# A nanobody against a putative XRE family regulator

The target is a putative XRE family transcriptional regulator from Termititenax aidoneus, possibly a single domain of it.

Target sequence: MSRSERVKEEFGLKYDAKDIGAYIHKLRIAQKMSQYQLARCSGIGESVLMHTEKGSREPRLNTLLKIIDGLDMLPAEFWAEFN

Starting nanobody, numbered sequentially along the chain: QVQLQESGGGLVQPGGSLRLSCAASGSISSTYTMGWYRQAPGKQREPVAISGSRRRINYAEPVKGRFTISRDNAQNKVYLQMNSLKPEDTAVYYCWLLQLLTIRESWGQGTQVTVSS

Folding the sequences together gives this model.
């Protein structure tokens, strides 16, 4: 059982940083973007994007908003899959 | 679900121009990315120009300054204006669409572009 799965079970959380990071990764790959390209489009460091996608730390709200904009999406569109 | 129909391919001399058009039909959400890929004989399919769902536009390096992508969102169409064509642009050009909310892609059947004297 992964750490993410244990946290979800223990605290009743539906989503965590690993789920958000995996979704960002899926959207980036689907749009045929490298991590470098998305980081540049988002105005963030490539290391910041890498850690965000891995779920190794929780992104700040403004970092997440920048990534959503870099994916060329509205926040509402991004969050639609987290209903 | 989503069907893509390309048009505008053909034979042109080096230095010439062509305009490709792609119409998307079927069950399309309002949030999608469209663009163009190409595949030359014996090579892998590669991106040419991508128009994001809102306003992002990306071009492959070999076509920057020569090709221009545009969209008509009201008609679900994407265009590729190809200027200053070179023999190395010879390929089958495929329309591509990604529905962002379902993360599903669709491909057209392709249209041949041949640049030869």
């Amino acid at each position: 059982m992964s750490r993410s799965e244990r946290v979800k079970e223990e605290f009743g959380l539906k989503y965590d940083a690993k789920d958000i990071g995996a979704y960002i990764h899926k959207l980036r790959i689907a749009q045929k973007m490298s991590q470098y390209q998305l980081a540049r489009c988002s105005g963030i460091g490539e290391s910041v994007l890498m850690h965000t996608e891995k779920g190794s730390r929780e992104p700040r709200l403004n970092t997440l908003l920048k990534i959503i904009d870099g994916l060329d999406m509205l926040p509402a569109e991004f969050w639609a899959e987290f209903n | 679900q989503v069907q893509l129909q390309e048009s505008g391919g053909g034979l042109v001399q080096p230095g010439g121009s062509l305009r490709l058009s792609c119409a998307a039909s079927g069950s399309i959400s309002s949030t999608y990315t469209m663009g163009w890929y190409r595949q030359a004989p014996g090579k892998q399919r590669e991106p040419v120009a991508i128009s994001g769902s809102r306003r992002r536009i990306n071009y492959a390096e070999p076509v920057k300054g020569r090709f221009t992508i545009s969209r008509d969102n009201a008609q679900n169409k994407v265009y590729l204006q190809m200027n200053s064509l070179k023999p190395e642009d010879t390929a089958v050009y495929y329309c591509w669409l990604l529905q962002l909310l379902t993360i599903r892609e669709s491909w057209g059947q392709g249209t041949q572009v041949t640049v030869s004297s």

Every structure here, and every verdict on whether binding rises, falls or holds, comes from computation rather than measurement.

## CDR3 and the target's A30 and Q31

We begin with two replacements in the nanobody's CDR3, L98F and L101F, and predicted affinity is much lower. In the starting design, L98 rests against the target's A30 and Q31, while L101 lies against its E77. With both phenylalanines present, the complex cannot be modelled reliably, so there are no new contacts to read. A rigid ring may not fit where a leucine does, but we cannot yet tell which position is responsible.

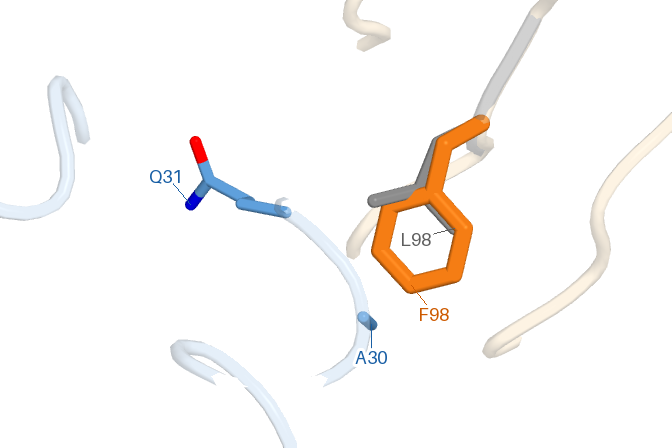
L98F laid onto the earlier design's pose near the target's A30 and Q31, with the old side chain gray, the new one orange and target residues blue. The close-ups each come from a single predicted structure, whose polar contacts are dashed; a bond that most other predictions lack is treated as absent in the text.

The second candidate makes L98Y alone, and again predicted affinity falls sharply. The leucine's contacts with the target's A30 and Q31 give way to an uncertain binding arrangement. This time one position accounts for the loss. Taken with the phenylalanine result, it suggests that this helix surface has room for a branched aliphatic side chain but little for an aromatic ring. We keep the starting sequence as the working design.

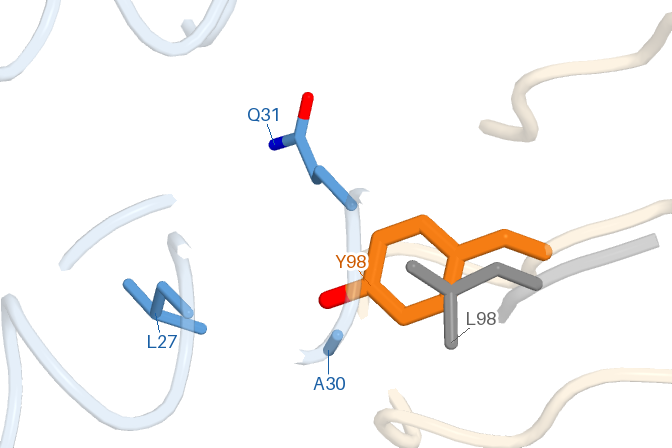
L98Y, with the target's L27, A30 and Q31.

## CDR2 and the loop around the target's D72

Moving to CDR2, we try S53K, which gives lower predicted affinity. The serine makes backbone-mediated hydrogen bonds with the target's D72. A lysine might seem a natural partner for an aspartate, but this candidate yields no trustworthy placement, and so no evidence that the charges pair. The serine stays.

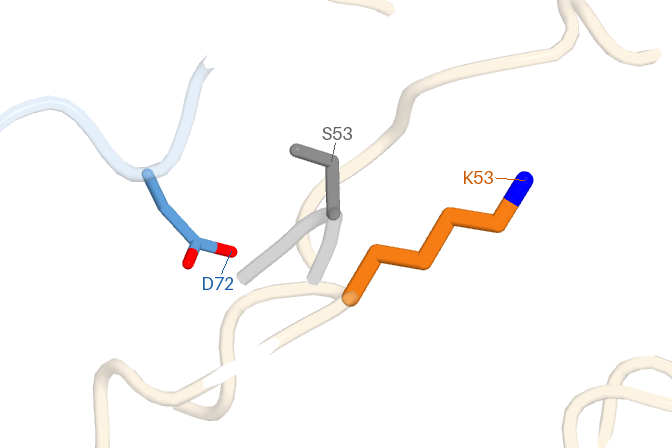
S53K, with the target's D72.

One residue along comes R54H, and predicted affinity is higher. The arginine hydrogen-bonds through its backbone to the target's D72 and lies across D72, M73 and L74. Histidine keeps all of that, and also touches and hydrogen-bonds to the target's E77. Its compact ring plausibly holds a donor at a better distance from that carboxylate than the long arginine does.

The binder's R56 shifts too, giving up the target's C41 and D69 backbone for a hydrogen bond to Q31 and contact with M33. This candidate becomes the working design.

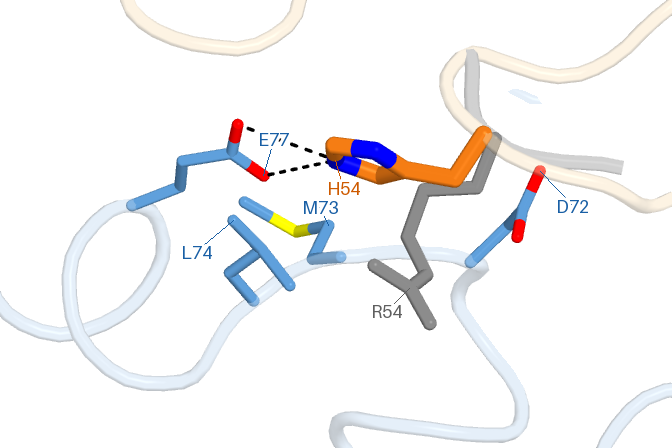
R54H, with the target's D72, M73, L74 and E77.

With R56V, predicted affinity goes down. The arginine reaches the target's Q31, M33 and G70 backbone, whereas valine retains only the backbone hydrogen bond and contact with D72. The binder's R55 picks up hydrogen bonds to the backbone of target C41 and D69, but its H54 and L101 stop nestling against E77. A short nonpolar side chain apparently cannot replace arginine's reach and hydrogen bond donors, so we keep R56.

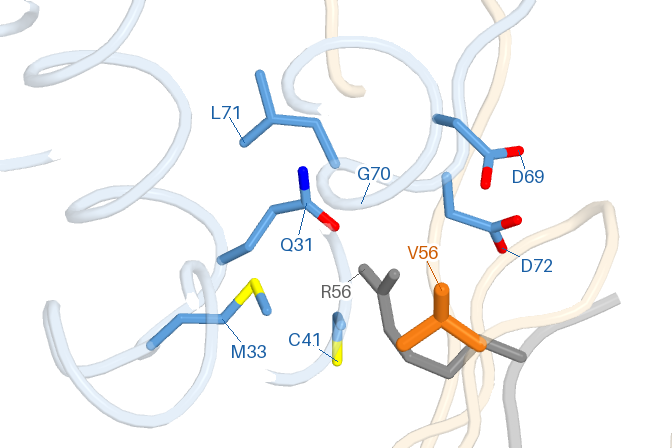
R56V, with target residues including Q31, M33, G70 and D72.

The next candidate pairs S53Y in CDR2 with L101F in CDR3, and its predicted affinity is lower than the working design's. Tyrosine keeps the serine's backbone hydrogen bond to the target's D72 and adds nothing. Phenylalanine keeps the leucine's contact with the target's E77 and extends to E81. These contacts do not explain the decline, and we cannot assign it to either replacement. Neither is kept.

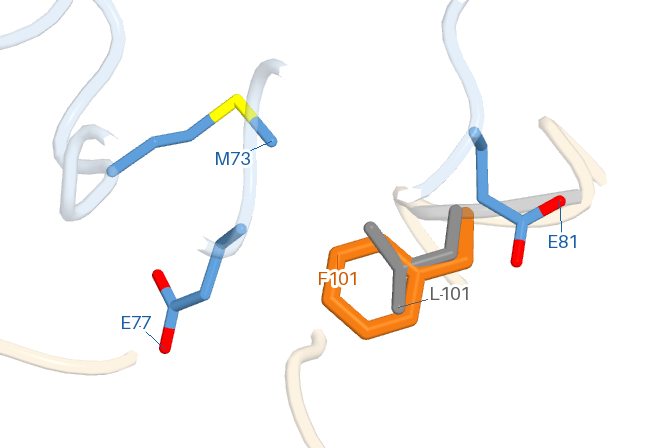
L101F, with the target's M73, E77 and E81.

Now S53K returns, this time alongside H54, and predicted affinity is once more lower. Here we can read the contacts. Lysine keeps the backbone hydrogen bond to the target's D72 but forms no salt bridge. Meanwhile the binder's framework residue Y37 loses the target's K32, and its L101 loses E77. The longer side chain may disturb how the nanobody sits without gaining anything in return.

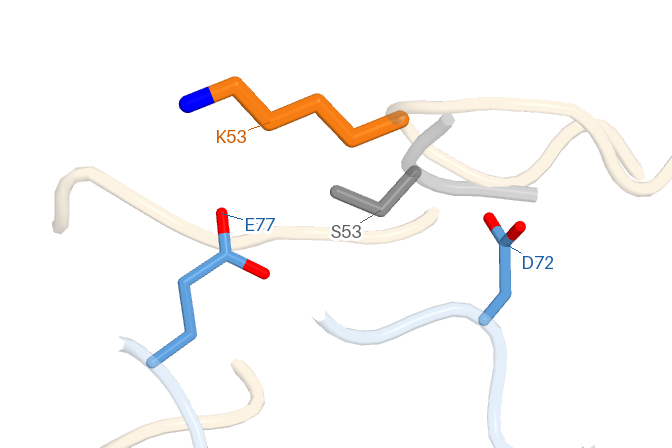
S53K, with the target's D72 and E77.

## CDR3 and the helix carrying the target's E77

Candidate eight, L101D, lowers predicted affinity. Leucine lies against the target's E77, while aspartate only grazes E81. Farther off, the binder's R56 trades the target's M33 for C41. The likely problem is that we have removed nonpolar surface and put a negative charge near two glutamates. The leucine remains.

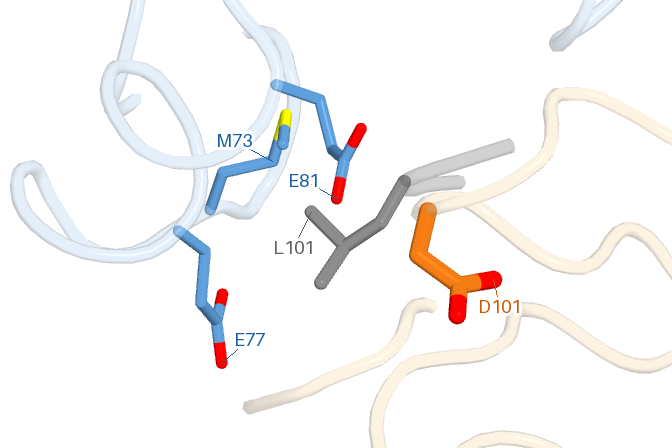
L101D, with the target's M73, E77 and E81.

At the neighbouring position, L100Y brings much lower predicted affinity. Leucine sits against the target's Q31. Tyrosine leaves that residue, lies against M73 and E77, and hydrogen-bonds to the backbone of D72. The binder's I103 also gains contact with the target's E81.

That sounds productive, but the binder's H54 and L101 both lose their close fit against E77. The large ring seems to compete with its neighbours for the same surface, a reminder that new contacts can displace more useful ones.

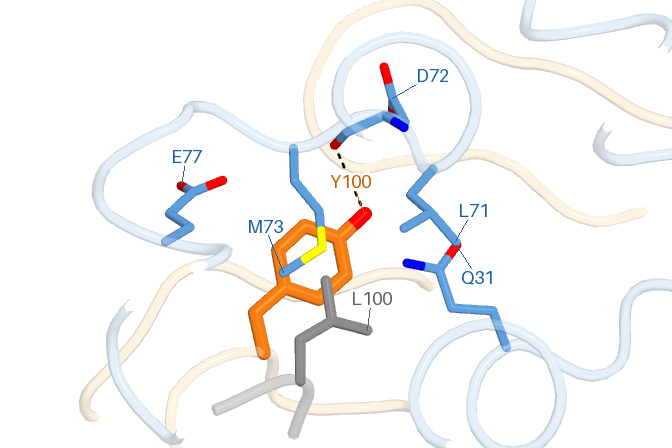
L100Y, with the target's Q31, L71, D72, M73 and E77.

Next we combine T31Y in CDR1 with L98Y, and predicted affinity drops steeply. The binder's T31 touches and hydrogen-bonds to the target's E77, and its L98 meets the target's A30 and Q31. With the two tyrosines, no dependable complex emerges. Since L98Y was already very costly alone, we learn little about T31Y. The working design still carries only R54H.

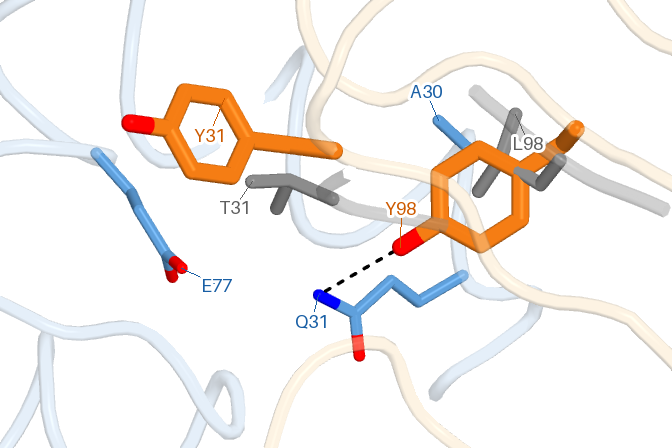
L98Y and T31Y, with the target's A30, Q31 and E77.

## CDR2 and its neighbours around the target's D72 and Q31

For G52R in CDR2 together with I103S in CDR3, predicted affinity is far lower. The glycine only brushes the target's D72, and the isoleucine leans on the target's K26 and L27. After the replacements, the nanobody's placement is too uncertain to interpret. Arginine could crowd a spot where there was no side chain, and serine gives up nonpolar surface, but this candidate cannot separate the two effects.

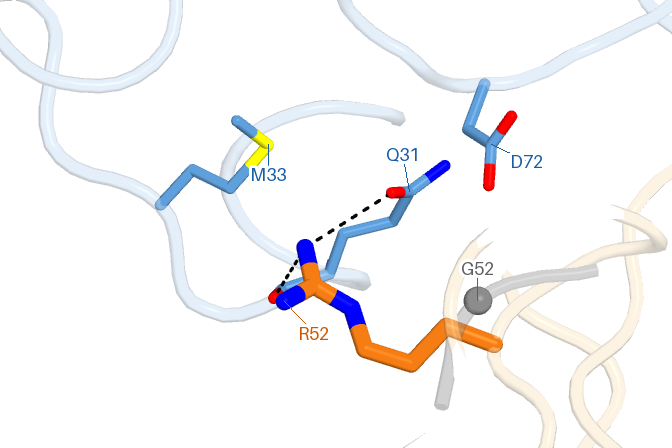
G52R, with the target's Q31, M33 and D72.

Then comes S53P, for which predicted affinity is higher. Proline gives up the serine's backbone hydrogen bond to the target's D72 and sets its ring against that residue instead. In CDR3, the binder's W96 gains contact with the target's Q31. Proline restricts the backbone and may hold CDR2 in a suitable shape, without the long projection of lysine or tyrosine. We carry P53 forward.

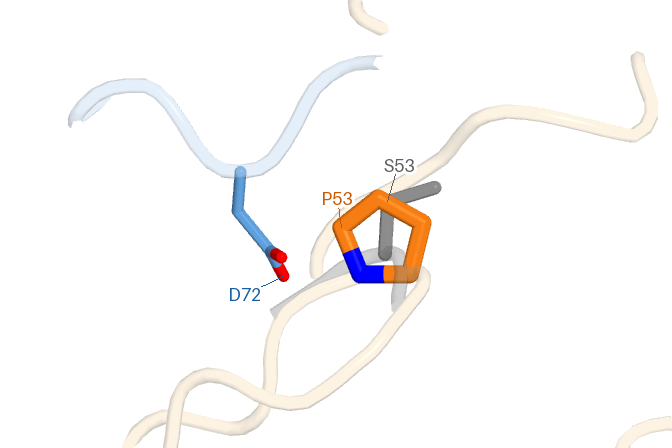
S53P, with the target's D72.

The following candidate makes T33A in CDR1 and the reversion H54R, and predicted affinity comes out lower. The binder's T33 has only a faint contact with the target's Q31, and alanine has no consistent partner. Arginine keeps the target's D72, M73 and L74 but loses histidine's hold on E77. The binder's Y37 and W96 also let go of the target's K32 and Q31, respectively. This agrees with the earlier preference for histidine, although T33A may contribute. We keep neither.

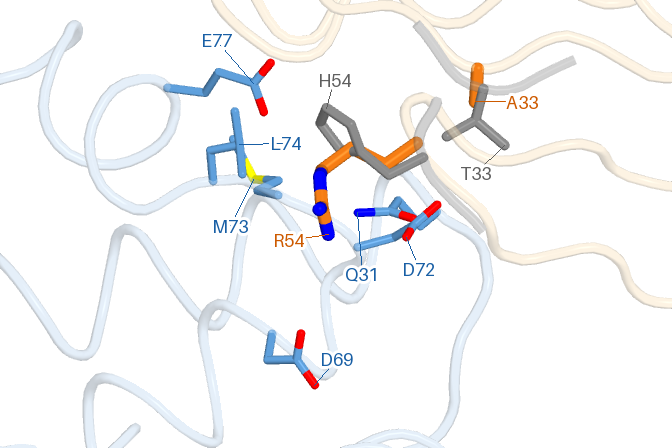
H54R and T33A, with target residues including Q31, D72, M73, L74 and E77.

Pairing T33N with R55K raises predicted affinity. Asparagine turns the threonine's marginal contact with the target's Q31 into a hydrogen bond, as one amide can with another. Lysine preserves the arginine's backbone hydrogen bond to the target's D72 and adds a salt bridge with D69. The binder's W96 loses its contact with Q31. Either new polar interaction could explain the gain, and both replacements enter the working design.

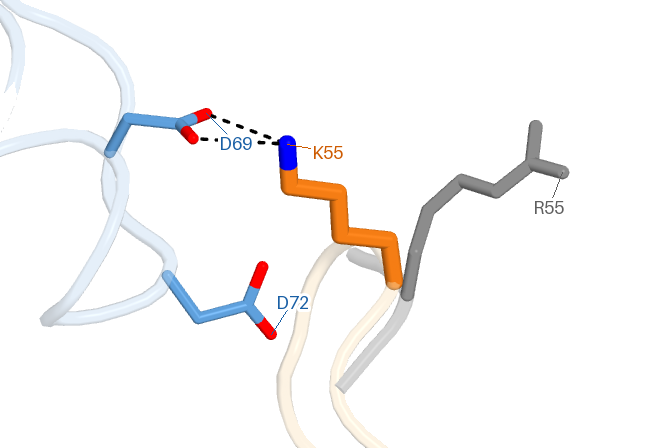
R55K, with the target's D69 and D72.

## Around the target's Q31, K32 and D72

In CDR3, we now make Q99N and I103G, and predicted affinity is higher. The glutamine has no regular partner, and asparagine just skims the target's A30. Glycine abandons the isoleucine's contacts with the target's Y23, K26 and L27, but hydrogen-bonds through its backbone to K32.

Other contacts rearrange. The binder's T31 gains the target's M73 while losing its hydrogen bond to E77, and L101 gains the target's E81. The hydrogen bond from binder N33 to target Q31 disappears, as does the contact of binder Y37 with target K32. Glycine's flexibility may let CDR3 settle differently, though the credit belongs to the pair. Both are carried forward.

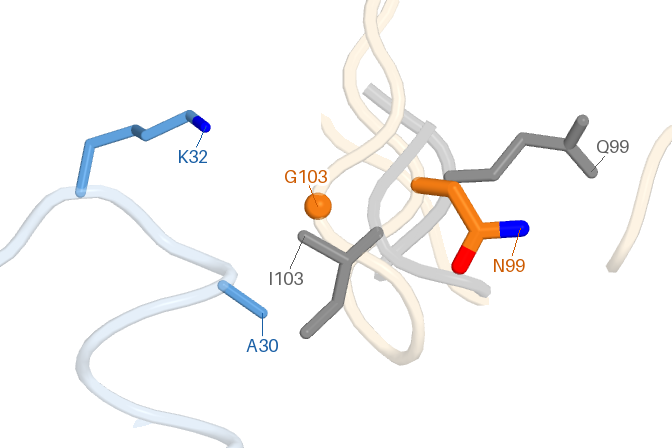
I103G and Q99N, with the old binder laid onto the new pose beside the target's A30 and K32.

Back in CDR2, R56P leaves predicted affinity much lower. Arginine hydrogen-bonds to the target's Q31 and G70 backbone, and through its own backbone to D72. The proline candidate has no reliable bound structure. Proline lacks arginine's reach, as valine does, and also lacks a backbone NH, which may explain its greater cost. R56 stays.

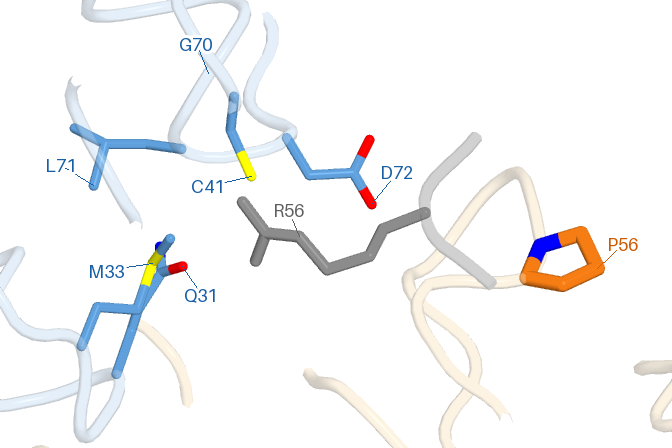
R56P laid onto the earlier design's pose, with target residues including Q31, G70 and D72.

With L100Q, predicted affinity is essentially unchanged. Glutamine keeps the leucine's contact with the target's Q31, adds M73 and hydrogen-bonds to the backbone of L71. However, the binder's T31 loses the target's M73, and its P53 loses D72. The gains and losses may cancel. This position seems to tolerate a polar side chain of moderate size better than a tyrosine, and the working design retains leucine.

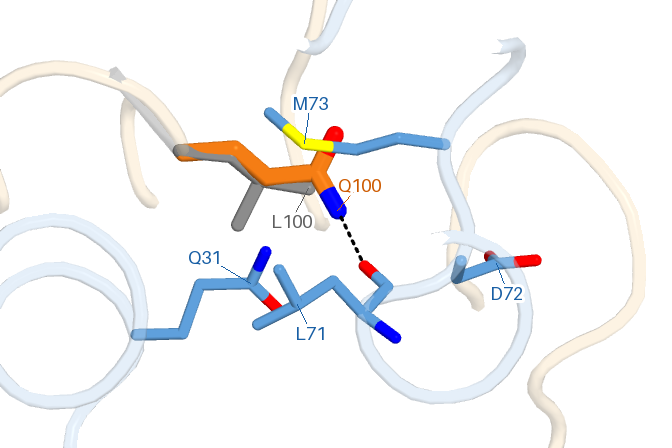
L100Q, with the target's Q31, L71, D72 and M73.

We turn to S30A in CDR1 with G52M in CDR2, and predicted affinity is far lower. The serine makes only slight contact with the target's E77, as does the glycine with D72, yet the altered nanobody cannot be placed with any certainty. Both candidates that enlarge G52 fare poorly, hinting that space or backbone flexibility matters there, although each includes a second replacement. This pair is dropped.

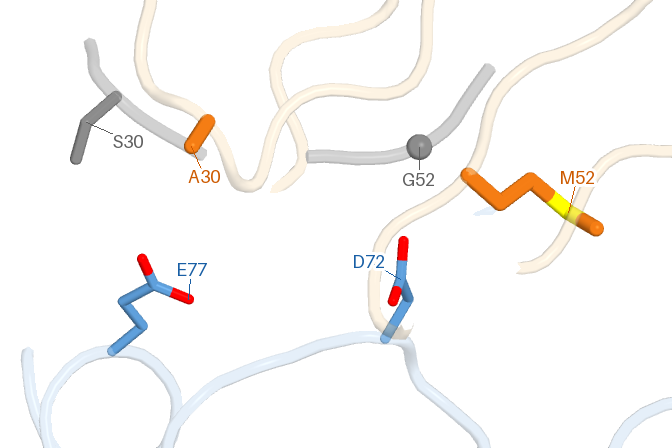
G52M and S30A laid onto the earlier design's pose, with the target's D72 and E77.

## The interface as a whole

The best design carries T33N, S53P, R54H, R55K, Q99N and I103G. Its predicted affinity is much higher than the starting design's, and its interface is modelled with confidence.

Final sequence: QVQLQESGGGLVQPGGSLRLSCAASGSISSTYNMGWYRQAPGKQREPVAISGPHKRINYAEPVKGRFTISRDNAQNKVYLQMNSLKPEDTAVYYCWLLNLLTGRESWGQGTQVTVSS

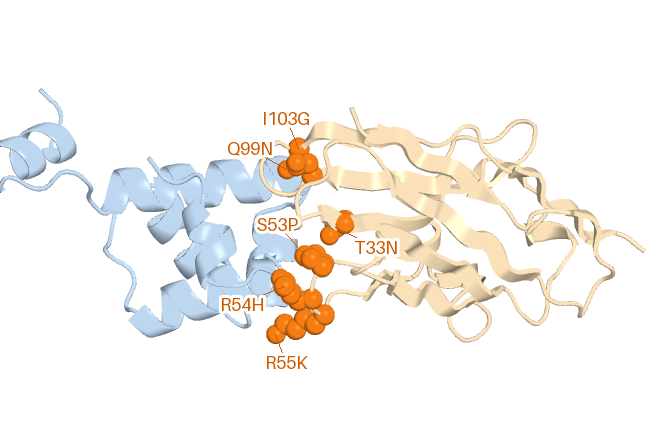
The final complex, with the target pale blue, the binder pale orange and side chains that differ from the start shown as orange spheres.

So what does this target want? The predictions favor a CDR2 whose backbone, from positions 54 to 56, hydrogen-bonds to the target's D72. They favor a compact proline at 53, a histidine at 54 that reaches the target's E77, and a long arginine at 56 that bonds to its Q31 and G70. Lysine at 55 pairs with the target's D69, though its benefit is seen only together with N33.

In CDR3, they favor moderate size: leucine at 98 against the target's Q31 and K32, leucine or glutamine at 100, and leucine at 101 near the target's E81. Glycine at 103, introduced with N99, offers its backbone to the target's K32, which the binder's E105 also touches. From CDR1, T31 rests against the target's M73 and E77.

They disfavor aromatic rings at binder position 98, tyrosine at 100, aspartate at 101, lysine at 53, valine or proline at 56 and, less certainly, a large side chain at 52.